Interviewer: What is the target, and where does the binder sit?

Designer: It is a RimI-like enzyme from Nocardiopsis, annotated as a ribosomal protein S18 acetylase. A 77-residue minibinder lays its second and fourth helices across a mostly helical site bordered by a strand. The structures and binding outcomes here come from computation, not experiment.

Interviewer: The target sequence is: MSTRSFGVRIRPAVPEDAEEIERIRIAGWRTAYRGILPDAVLDSLVPRAARHAERIRDPRGTGDAVALLDGRPAGWIAYGPARDDDVPTGTAEIYGCYVDPAAQRLGVGRLLMAEALGVLGDRAPVVLWVLRENTPARRFYRRVGFAPDGRECRLETDLLPADAEVFEVRYRRGAGPA

The starting binder is: PPEWARLFEEAFPGEPDLGNFLEEFAEAVRRRHGPEARRRFDRRLAEVVRRQAPSGDPEALYDAAFPEHLAFLASLS

Take V29A, in helix 2, where the binder's Val29 makes no lasting target contact. Is predicted binding stronger or weaker?

Designer: Much weaker than the start, which remains the baseline, our best design so far. No reliable bound arrangement emerges. Contacts don't explain this; the valine may support the binder's own fold.

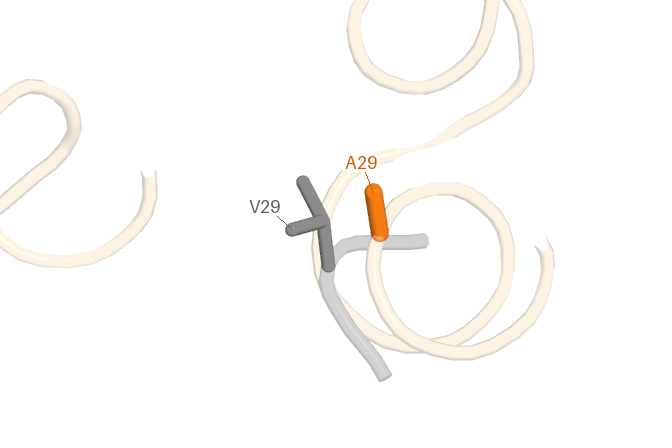
V29A, with no target residue near enough to draw; close-ups show old side chains in gray, new ones in orange and target residues in blue. Here and below, any dashes link polar atoms that lie close in one sampled model; the text goes by what most predictions agree on, which may be fewer bonds.

Interviewer: L70Y replaces a helix 4 leucine resting on the target's Leu117. Would one anticipate poorer binding?

Designer: Yes, far poorer binding is predicted, so leucine stays. The binder has no convincing placement, perhaps because tyrosine is too bulky and polar for that hydrophobic spot.

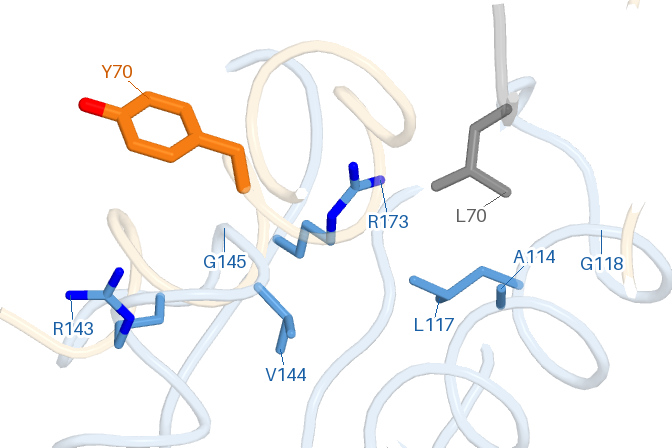
L70Y, overlaid on the baseline pose, near target Ala114, Leu117 and Val144.

Interviewer: The binder's Glu59, in helix 4, forms salt bridges with target Arg110 and Arg143. Is E59K a predicted improvement?

Designer: No, a large step backward, with no dependable complex. Lysine probably turns attraction to those arginines into repulsion.

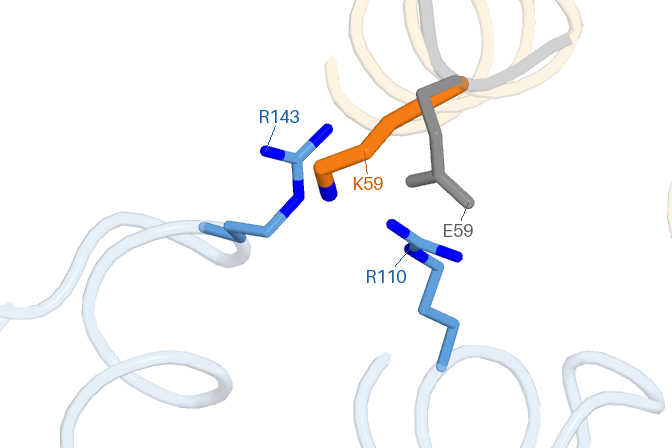
E59K, overlaid on the baseline pose, with target Arg110 and Arg143.

Interviewer: A28M changes a helix 2 alanine with no consistent target contact. Stronger or weaker?

Designer: Much stronger in the prediction, and this becomes the baseline. Met28 reaches the target's Ile10, Ala114 and Glu115, probably filling space that alanine leaves empty. The gain comes even though binder Asn20 loses its contacts with target Val8, and binder Phe66 parts from target Leu117.

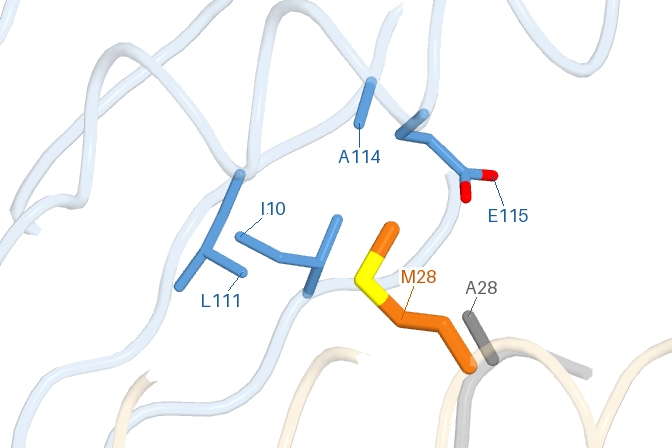
A28M among target Ile10, Leu111, Ala114 and Glu115.

Interviewer: A helical turn away, the binder's Phe25 lies against target Leu111 and Ala114. Should we expect F25L to bind less well?

Designer: No, better binding is expected, and the substitution carries forward. Leu25 touches only Leu111. A smaller side chain may fit more comfortably beside the binder's new methionine.

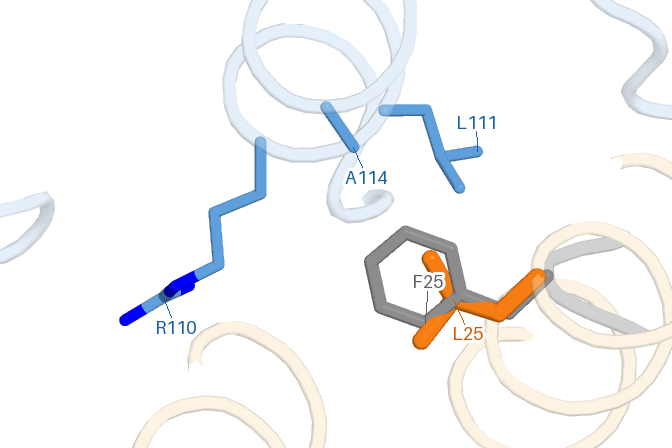
F25L with target Arg110, Leu111 and Ala114.

Interviewer: M28W swaps that methionine, nestled against target Ile10, Ala114 and Glu115, for tryptophan. Is it predicted to improve on the baseline?

Designer: No, it is far worse, and no trustworthy pose emerges. Methionine stays. The space seems to need more reach than alanine offers, yet cannot take a broad, rigid ring system.

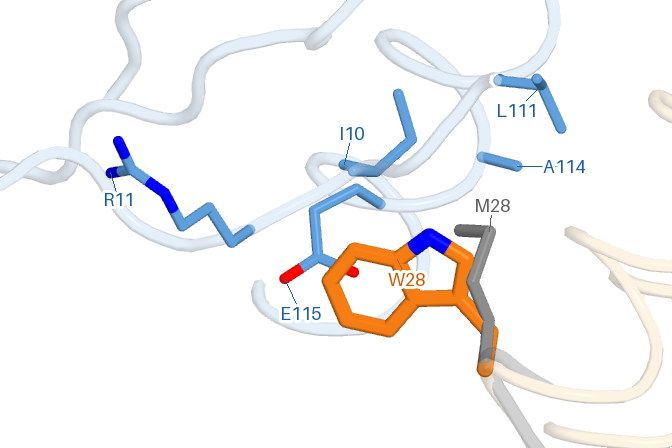
M28W, overlaid on the baseline pose, near target Ile10, Ala114 and Glu115.

Interviewer: In helix 4, the binder's Phe66 sits against target Arg110, Met113, Ala114 and Val144. Is binding stronger or weaker with F66M?

Designer: Neither; it is computed to be about equal, so phenylalanine stays. Methionine meets the same residues, suggesting that hydrophobic bulk matters more here than an aromatic ring.

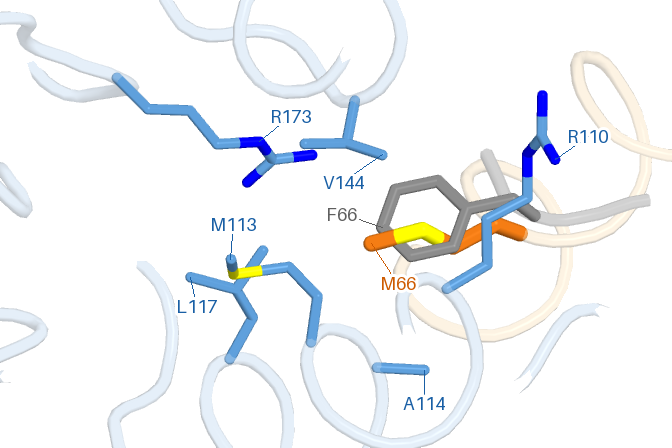
F66M with target Arg110, Met113, Ala114 and Val144.

Interviewer: The binder's Glu24, in helix 2, touches target Arg9 and Leu111 and hydrogen-bonds to the backbone of target Ile10. Would one anticipate weaker binding from E24F?

Designer: Yes, the predicted loss is large, with no reliable docking. Phenylalanine cannot make that hydrogen bond, which may anchor the helix to the strand, and its ring may also crowd the site.

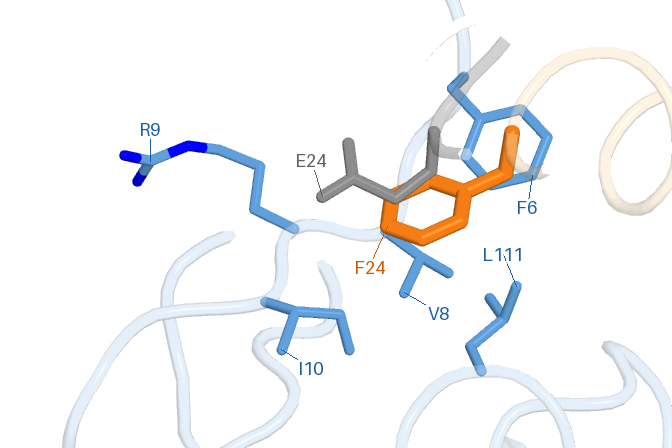
E24F beside target Val8, Arg9, Ile10 and Leu111.

Interviewer: Back to the binder's Leu25, which touches target Leu111. Is L25H predicted to be an improvement?

Designer: No, roughly equal, so leucine is retained. His25 still meets Leu111, and binder Met28 now does too, while binder Tyr62 loses contact with target Arg110. Histidine and leucine are both smaller than phenylalanine, so size may count for more than polarity here.

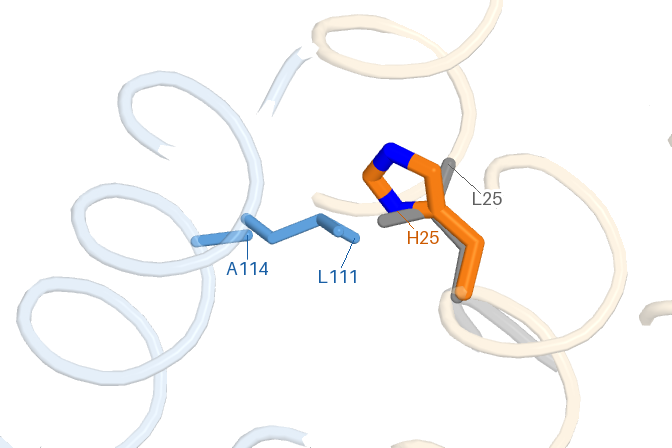
L25H with target Leu111 and Ala114.

Interviewer: P67N replaces a helix 4 proline that has no persistent target contact. Which word fits, stronger or weaker?

Designer: Stronger, by prediction, and this design is the new baseline. Asn67 has no persistent contact either, so the interface offers no explanation. Proline lacks the backbone hydrogen used in helical bonding, and replacing it may steady the helix carrying the binder's Phe66 and Leu70.

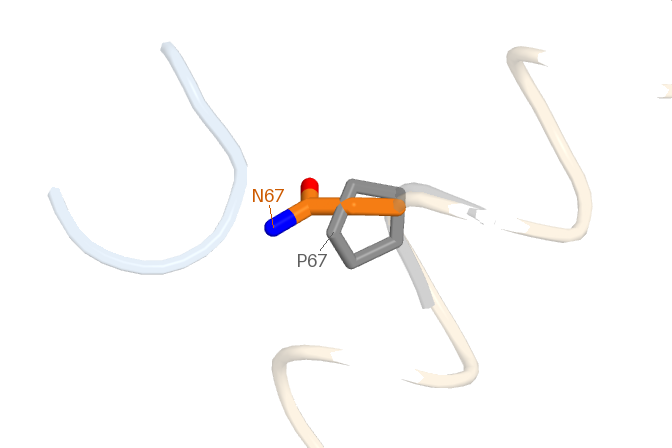
P67N, with no target residue close enough to show.

Interviewer: The binder's Tyr62, also in helix 4, leans on target Gly107 and Arg110. Would you expect Y62R to bind less well?

Designer: No, comparable binding is expected, and tyrosine stays. Arginine keeps both contacts and adds a hydrogen bond to the backbone of target Leu106. It also brings positive charge close to Arg110, which may cancel the benefit.

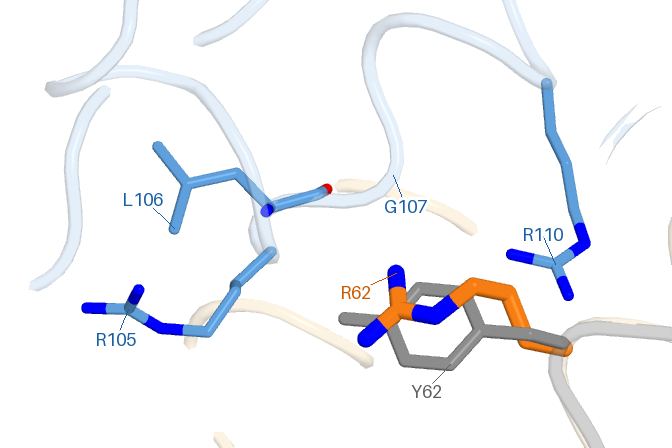
Y62R with target Arg105, Leu106, Gly107 and Arg110.

Interviewer: Its neighbour Asp63 makes salt bridges to target Arg110 and Arg143. Does D63Y improve predicted binding?

Designer: No, it is a step backward. Tyrosine lies against both arginines and target Val144, but the aspartate's bridges are gone. Binder Glu59 also loses its bridge to Arg143, and binder Tyr62 leaves target Gly107. Packing apparently cannot replace charge pairing here.

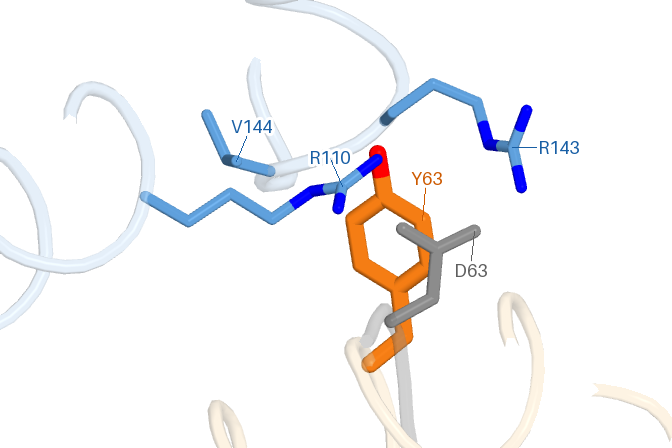
D63Y with target Arg110, Arg143 and Val144.

Interviewer: L73G removes a helix 4 side chain that only grazes target Gly118. Stronger or weaker?

Designer: Neither; the predictions are similar, and the baseline stands. Glycine makes no regular target contact, but there is probably little to lose at this edge.

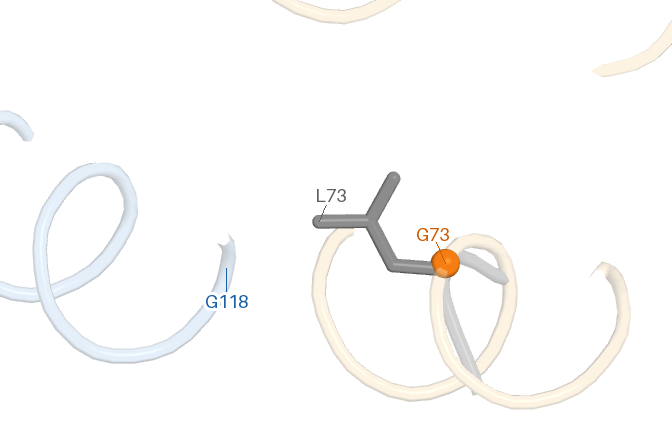
L73G near target Gly118.

Interviewer: P1G alters the loop at the binder's amino terminus, where proline has no stable target contact. Should we anticipate weaker binding?

Designer: No, modelled binding is comparable, so proline remains. Glycine doesn't engage the target either, which likely explains the indifference.

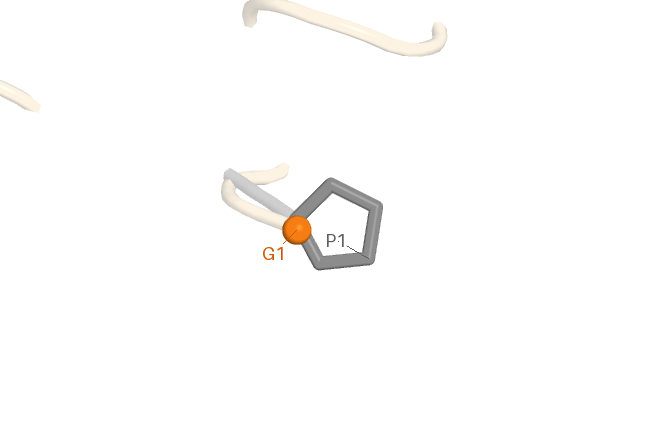
P1G, with no target residue within drawing distance.

Interviewer: The binder's Arg31, in helix 2, hydrogen-bonds to the backbone of target Ile10 but sits near the positive target Arg9. Is R31Q a predicted improvement?

Designer: No, about level, and arginine is kept. Glutamine only brushes those residues. Relief from repulsion may offset the lost hydrogen bond.

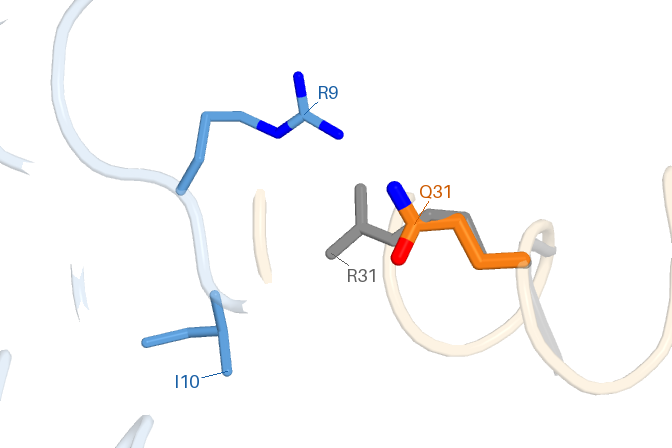
R31Q with target Arg9 and Ile10.

Interviewer: Which design comes out best overall?

Designer: The one carrying A28M, F25L and P67N. It is predicted to bind far better than the start, with a confidently modelled interface. Its sequence is: PPEWARLFEEAFPGEPDLGNFLEELAEMVRRRHGPEARRRFDRRLAEVVRRQAPSGDPEALYDAAFNEHLAFLASLS

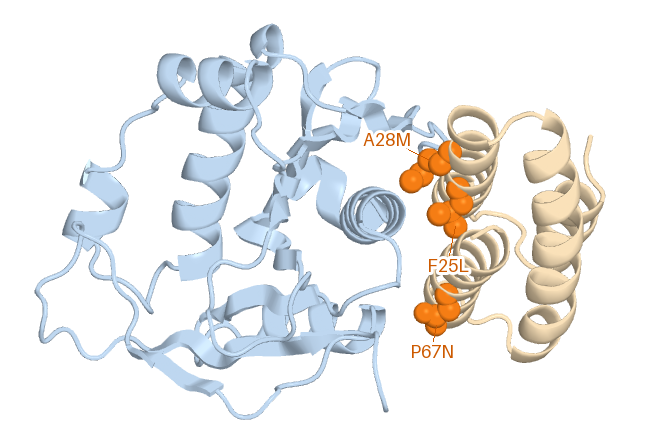
The final complex, with the target pale blue, the binder pale orange and the side chains changed by A28M, F25L and P67N as orange spheres.

Interviewer: What does this target want from a binder?

Designer: The predictions favor a well-fitted hydrophobic centre with acidic residues on either side. On binder helix 2, that means flexible Met28 against target Ile10 and Ala114, a modest leucine or histidine at 25 against target Leu111, and Glu24 bonding to the strand's backbone. Binder Phe21 adds packing and Arg32 pairs with target Glu115, though neither is varied here.

On helix 4, they favor acidic Glu59 and Asp63 facing target Arg110 and Arg143, phenylalanine or methionine at 66, and leucine at 70, while 62 accepts tyrosine or arginine. Behind the contacts, they prefer valine to alanine at 29 and asparagine to proline at 67. The things to avoid are large rings at 24, 25, 28 and 70, too short a side chain at 28, and giving up negative charge opposite the target's arginine pair.